Editing a minibinder against protein kinase Doc

The target is protein kinase Doc: MRHISPEELIALHDANISRYGGLPGMSDPGRAEAIIGRVQARVAYEEITDLFEVSATYLVATARGHIFNDANKRTALNSALLFLRRNGVQVFDSPELADLTVGAATGEISVSSVADTLRRLYGSAE

The starting binder is: QSEIKEFFLSPGGFEFFLAITDALDEIYDEEESESGEGISSEKLLKKYDKALSKLLDKFEKKYSQ

Co-folded model of the target and the binder:
């Protein structure tokens, strides 16, 4: 599977700030690299092969990781959908995505519940 | 927070996301096919900034009203 790099995450964030506004930059240097590295290490150590579980891991880690000064939730959702799309999953807009991302950020929705929702929306094997 | 709903429900919000991901994949494919010298994180981020600035300008012209 093709993962997301820290540089790609920063680029997603910077594009969102440029288009929608907000305070640019990371809350602290190197946080994008640390959070992305932790996601990829967990996926490897736990031998996760389910694309929706990996995508949900990116979403939750980015939404809760305080990587950026602003736009963490929007960047988190973008990273999850980018991961799915680059790994061959067709993605589309859905009114469920906003509440899903907010719930993930607050801790109300677990990684596995995020994965279940993404699988229901974008899974092709029904 | 209402900002994420406005992102996807705004005119061209999802189109902008798709264009970003295409640009990121194009740059990744370019760097993978080059003669193999590792690119620094700083140089890579500048390439992303340049490509995404072009997309931003395009989408602002299309959706500025």
């Amino acid at each position: 599977m093709r993962h997301i790099s820290p540089e790609e995450l920063i680029a997603l964030h910077d594009a969102n700030i440029s288009r929608y506004g907000g305070l640019p930059g990371m809350s602290d240097p190197g946080r994008a690299e640390a959070i992305i590295g932790r996601v990829q290490a967990r996926v490897a150590y736990e031998e996760i092969t389910d694309l929706f579980e990996v995508s949900a891991t990116y979403l939750v880690a980015t939404a809760r990781g305080h990587i950026f000064n602003d736009a963490n939730k929007r960047t988190a959702l973008n990273s999850a959908l980018l991961f799915l799309r680059r790994n061959g999953v067709q993605v589309f807009d859905s009114p469920e995505l906003a509440d899903l991302t907010v719930g993930a950020a607050t801790g109300e929705i677990s990684v596995s519940s995020v994965a279940d929702t993404l699988r229901r929306l974008y899974g092709s094997a029904e | 927070q209402s900002e994420i709903k406005e992102f996807f429900l705004s005119p061209g919000g999802f189109e902008f996301f798709l264009a970003i991901t295409d640009a990121l994949d194009e740059i990744y494919d370019e760097e993978e096919s080059e003669s193999g010298e590792g690119i620094s994180s700083e140089k890579l981020l500048k390439k992303y900034d340049k490509a995404l600035s072009k997309l931003l300008d395009k989408f602002e012209k299309k959706y500025s009203q």

All structures and binding outcomes here are computed predictions, not measurements.

The first step makes the binder edits F14→H/S41→I. F14, in the first helix, packs against target V91, F92 and D93, while S41, in the second, hydrogen-bonds to target E7. The variant ranks far lower, and the starting design remains the incumbent, the best so far. No reliable pose emerges, so either the loss of a hydrophobic ring or the loss of the hydrogen bond could be responsible.

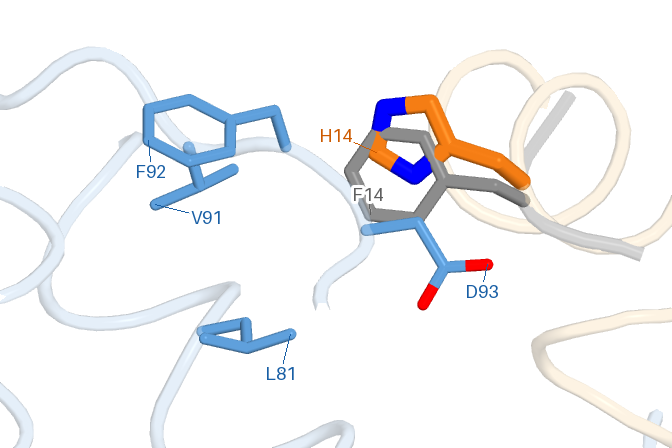
Binder F14→H near target V91, F92 and D93, with the old side chain gray, the new one orange and target residues blue. The close-ups each come from a single predicted structure, whose polar contacts are dashed; the text counts only contacts that most of the models share.

The next step is F16→Y/D49→R. F16, in the first helix, lies against target A15 and R19; D49, in the second, has no steady partner. Predicted binding is essentially unchanged, and the incumbent stays. R49 forms a salt bridge with target D14, but binder Y16 and I20 both lose touch with target A15. The new charge pair may offset the poorer packing.

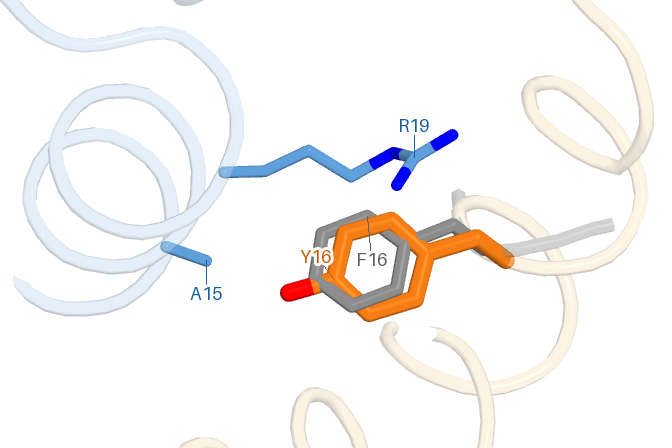
Binder F16→Y beside target A15 and R19.

Step three tries K5→F/T21→I/Y28→R. K5, in the N-terminal loop, touches target A98 and pairs with D99. In the first helix, T21 meets target L82 and hydrogen-bonds to R85, and Y28 rests on target R2. The variant ranks about level and is not kept. R28 gains a salt bridge to target E8 and a hydrogen bond to the H3 backbone, though it sits near the positive R2 and R86. Those gains may be cancelled by the lost polar bonds to target D99 and R85.

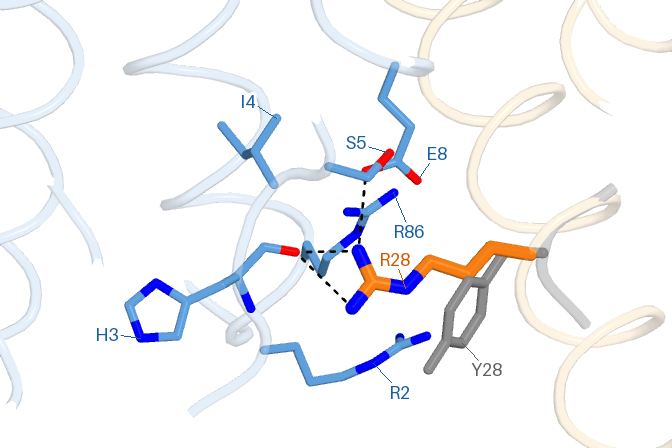
Binder Y28→R among target R2, H3, E8 and R86.

Step four, L24→R/L44→Y/L52→P, replaces three helical leucines: L24 contacts target L12, L44 target E7, and L52 target A11 and A15. Predicted affinity falls sharply, and the edits are dropped. The complex cannot be modelled with confidence. Plausibly, arginine puts a charge against a hydrophobic patch, while proline, lacking a backbone NH, disrupts the second helix.

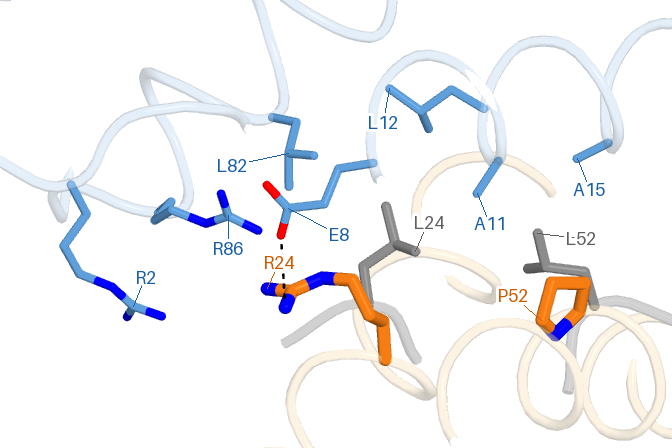
Binder L24→R/L52→P with target A11, L12 and A15.

Next comes F7→D/T21→V/L45→N. The loop residue F7 lies against target Y20, R74 and N78; T21 meets target L82 and R85; and L45, in the second helix, covers target E7 and I10. Predicted binding is weaker, so the incumbent stands. D7 forms a salt bridge with target R74 but leaves N78, V21 gives up the hydrogen bond to target R85, and N45 only grazes target E7. A new charge pair apparently cannot replace so much packing.

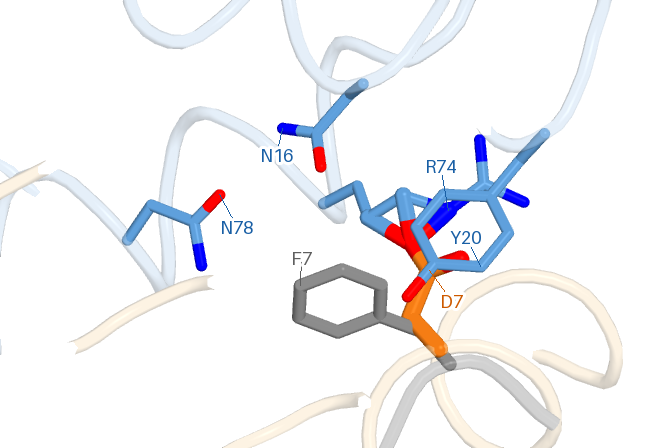
Binder F7→D near target Y20, R74 and N78.

In step six, F8→Y/F14→E, the loop residue F8 starts against target L77 and D93, and F14 against the target loop from V91 to D93. This pair ranks lower and is discarded. Y8 extends its reach to target L81 and L97, whereas E14 retains only target F92. The likelier cost is at position 14, where an acid replaces a hydrophobic ring close to the target's acidic D93.

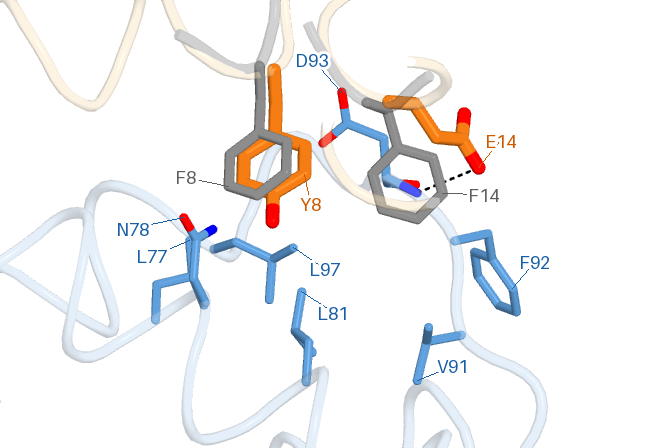
Binder F8→Y/F14→E with target L77, L81, V91, F92, D93 and L97.

Step seven combines F16→D/Y28→D/S41→R. F16 leans on target A15 and R19, Y28 leans on target R2, and S41 bonds to target E7. The combination is predicted to weaken binding greatly and is set aside. There is no dependable structure to inspect. Each new charge could in principle meet an opposite one, which suggests that charge matching is a poor substitute for the aromatic packing removed.

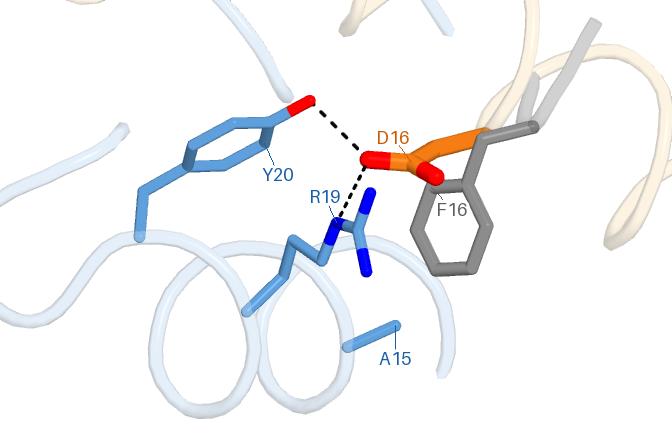
Binder F16→D beside target A15, R19 and Y20.

Step eight makes E3→D/Y28→R/L56→V. E3, in the loop, bonds through its backbone to target R74; Y28 touches target R2; and L56, in the second helix, meets target S18 and R19. Predicted affinity rises, and this design becomes the incumbent. D3 forms a salt bridge with target R74, R28 again engages target E8 and the H3 backbone, and V56 adds target A15. Elsewhere, binder F16, I20 and E32 gain target Y20, L12 and R2, respectively. The helices may be seated more closely, although no single edit can be credited.

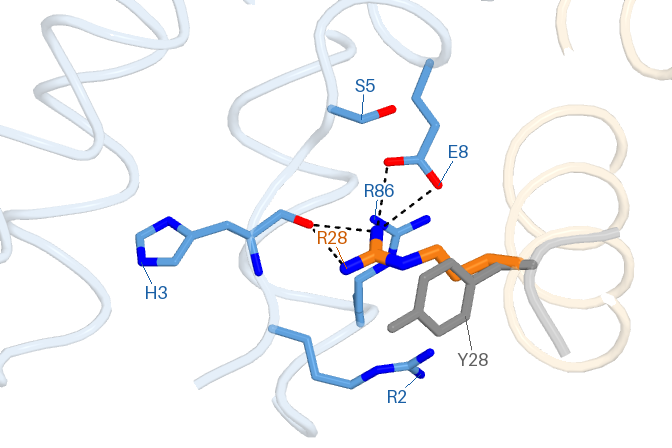
Binder Y28→R with target R2, H3, E8 and R86.

The following step is F17→R/R28→M/S41→R. F17, in the first helix, sits against target N78 and L81, R28 bonds to target H3 and E8, and S41 to target E7. Predicted affinity decreases, leaving the incumbent in place. R41 pairs with target E7 and E33, but R17 loses target L81 and M28 merely rests on target R86. Giving up the ring at 17 and the polar bonds at 28 probably outweighs the new salt bridges.

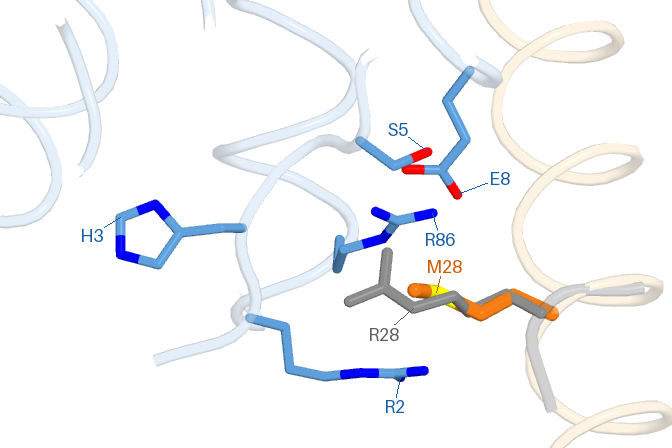
Binder R28→M among target R2, H3, E8 and R86.

Step ten edits the N-terminal loop with Q1→S/I4→H. Q1 brushes target K73, and I4 packs against target K73, R74, L77, A98 and T101. The variant ranks higher and takes over as incumbent. S1 and H4 make only glancing contact, and binder D3 and E32 lose their salt bridges, but binder F7 now reaches target K73 and T101. F7 may benefit from the space I4 vacates, though the contacts do not readily explain the gain.

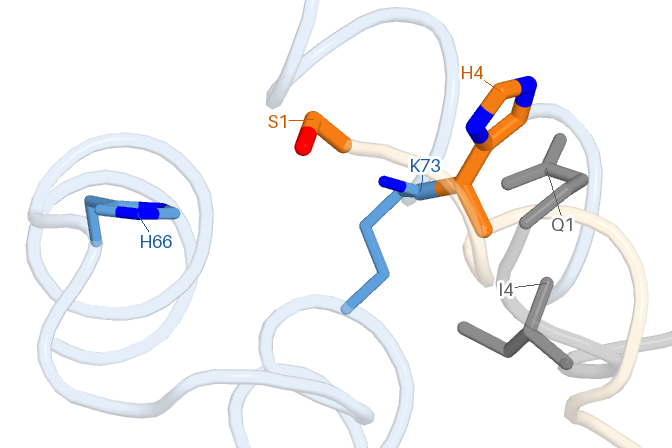
Binder Q1→S/I4→H near target H66 and K73, with the old binder laid onto the new pose.

Step eleven is F7→S/L45→K. F7 now lies on target K73, R74 and T101, and L45 on target E7 and I10. These edits are predicted to weaken binding and are not retained. S7 touches only target A98, and K45 trades its packing for a salt bridge to target D14. As in step five, polar residues at these two positions seem to surrender useful nonpolar contact.

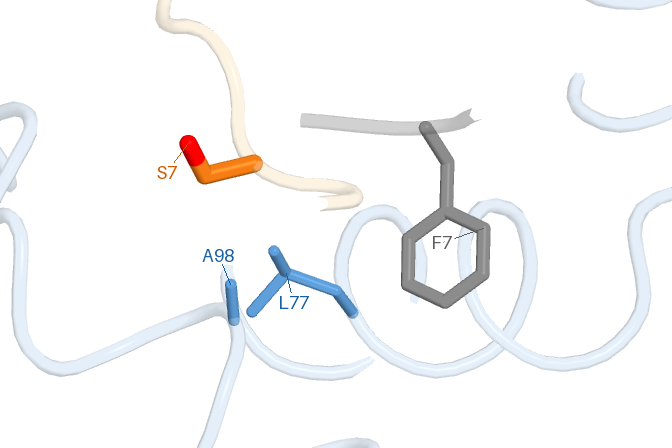
Binder F7→S near target L77 and A98, with the old binder superimposed on the new pose.

In step twelve, F16→W/L44→R, F16 begins against target A15, R19 and Y20, and L44 against target E7. The result ranks lower than the incumbent, which stays. W16 keeps those partners and adds a hydrogen bond to target N16, while R44 touches target E7 without forming a salt bridge. Binder V56, however, loses target A15 and R19, so the larger ring may crowd the second helix away.

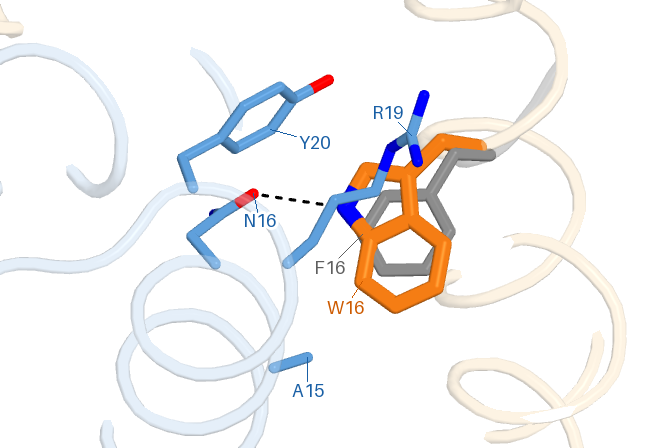
Binder F16→W beside target A15, N16, R19 and Y20.

Step thirteen brings D22→H/D29→Y/L52→W. D22 and D29, in the first helix, form salt bridges with target R85 and R2, respectively, and L52 covers target A11 and A15. Predicted affinity falls, and none of the edits is kept. H22 holds target R85 by a hydrogen bond, Y29 has no lasting partner, and binder L18 loses target R85. W52 keeps both target alanines, bonds to the A11 backbone and adds D14. Removing acids that face arginines is a likely cost, though the tryptophan's bulk may contribute.

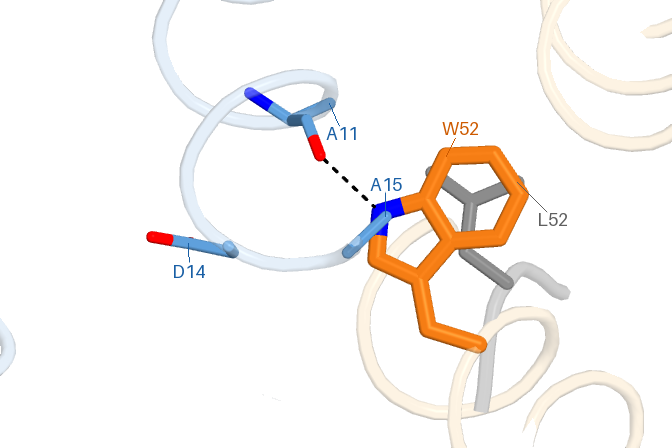
Binder L52→W with target A11, D14 and A15.

Next is F7→I/T21→V/Q65→N. F7 contacts target K73, R74 and T101, T21 contacts target L82 and R85, and the C-terminal Q65 has no steady partner. Predicted affinity hardly moves, so the incumbent is retained. I7 shifts to target A98, and V21 packs against target L82 and R85 without the hydrogen bond. That bond appears dispensable, and position 7 seems able to accept another hydrophobic side chain.

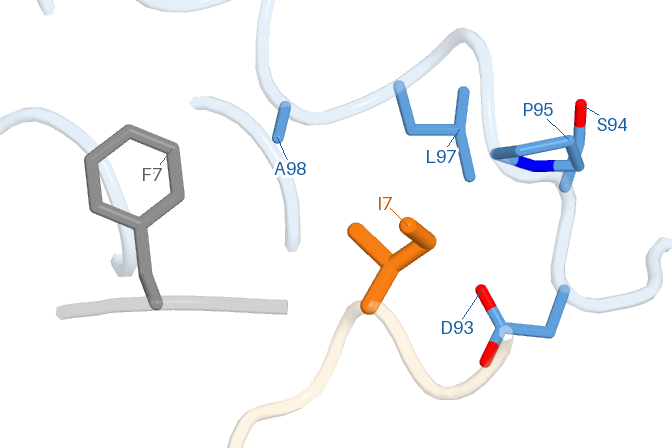
Binder F7→I near target D93, L97 and A98, with the old binder overlaid on the new pose.

Step fifteen tries L18→E/V56→N. L18, in the first helix, lies along target R85 and bonds to it through the backbone, while V56 touches target A15, S18 and R19. Predicted binding is weaker, and both edits are dropped. E18 loses the backbone bond and makes no salt bridge. N56 hydrogen-bonds to target S18 but leaves A15, and binder F16 loses target Y20. Both sites may suit nonpolar side chains, which can pack on the hydrocarbon stretch of an arginine.

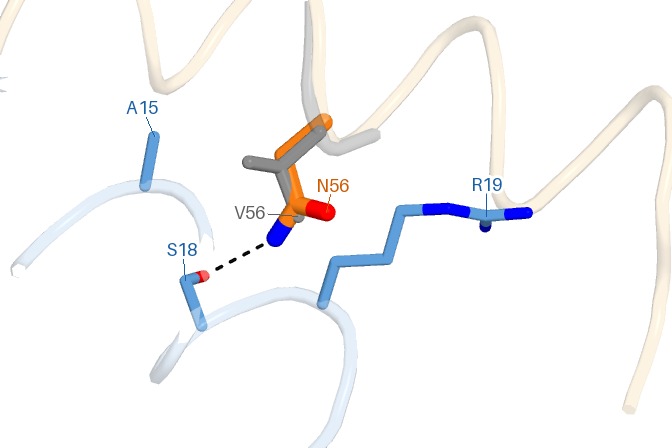
Binder V56→N beside target A15, S18 and R19.

Step sixteen, F8→S/F14→A/F17→Q, replaces three phenylalanines. F8 touches target L77, F14 target V91 through D93, and F17 target N78 and L81. The variant ranks far lower and is rejected. S8 has no stable contact, A14 keeps only target D93, and Q17 hydrogen-bonds to target N78 but loses L81. Together the rings probably form a hydrophobic anchor, though their separate shares are unknown.

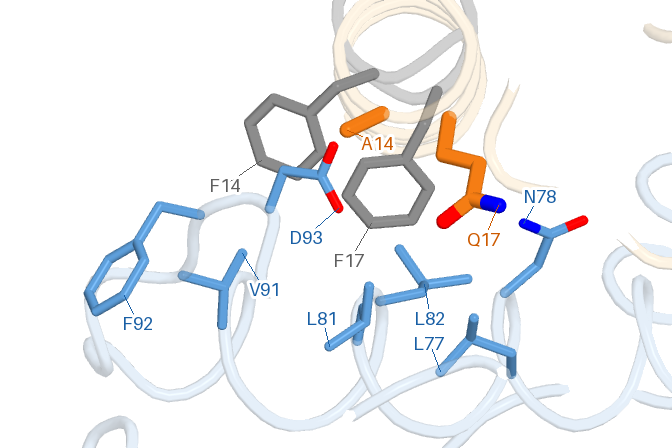
Binder F14→A/F17→Q with target N78, L81, V91, F92 and D93.

Step seventeen makes D3→R/F16→L/L44→H. D3 bonds to the backbone of target A71 near the acidic D70, F16 spans target A15, R19 and Y20, and L44 meets target E7. Predicted affinity decreases, and the incumbent holds. R3 finds no regular partner, L16 reaches only target R19, and H44 stays on target E7. Leucine may be too small for the surface that phenylalanine covers, and the lost bond at position 3 may also matter.

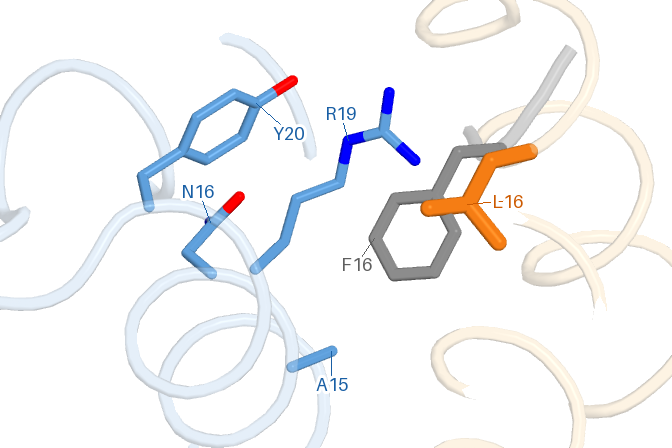
Binder F16→L near target A15, R19 and Y20.

Step eighteen is D25→T/D49→Q/S64→D. D25, in the first helix, forms a salt bridge with target R86; D49 and the tail residue S64 have no steady contact. Predicted binding is stronger, making this the new incumbent. T25 both hydrogen-bonds to and packs against target R86, Q49 hydrogen-bonds to target D14, and D64 remains free. Binder L24 gains target E8 and binder E32 regains target R2, although hydrogen bonds to target R85 are lost. Swapping an acid for an amide near target D14 plausibly helps, but its effect cannot be separated from the others.

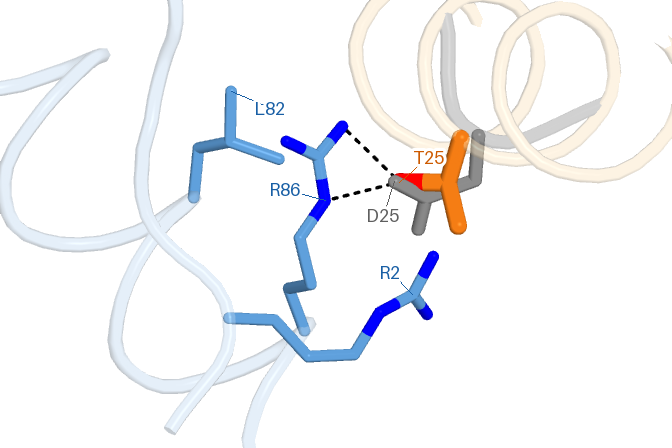
Binder D25→T with target R2, L82 and R86.

This incumbent is the best design overall. It carries Q1→S/E3→D/I4→H/D25→T/Y28→R/D49→Q/L56→V/S64→D, ranks far higher than the start and has a confidently modelled interface.

Its sequence is: SSDHKEFFLSPGGFEFFLAITDALTEIRDEEESESGEGISSEKLLKKYQKALSKLVDKFEKKYDQ

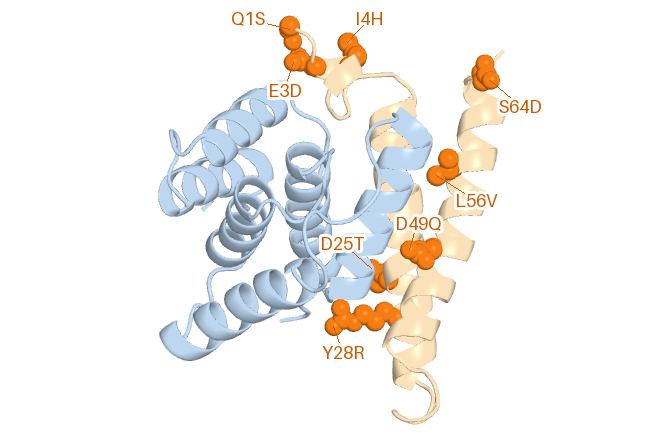
The final complex, with the target pale blue, the binder pale orange and side chains that differ from the start as orange spheres.

Against Doc, the predictions favor a hydrophobic center with a polar rim, although every step changes several residues and the preferences at single positions are inferred. Binder F8, F14 and F17 cover target L77, L81 and the loop from V91 to D93, with a hydrophobic residue at binder position 7 alongside. Phenylalanine suits position 16, against target A15, R19 and Y20; tyrosine appears tolerated, whereas variants with leucine, tryptophan or aspartate rank lower. Aliphatic side chains suit binder positions 18, 24, 45, 52 and 56.

At the rim, the favored design places acids at binder positions 22, 29 and 32 toward target R85 and R2, and arginine at 28 toward target E8 and the H3 backbone. Neutral hydrogen-bonding residues at 25, 41 and 49 meet target R86, E7 and D14, respectively. The predictions argue against proline within a helix, against stripping the acids at 22 and 29, and above all against exchanging hydrophobic packing for a charged or polar group, even where a salt bridge is within reach.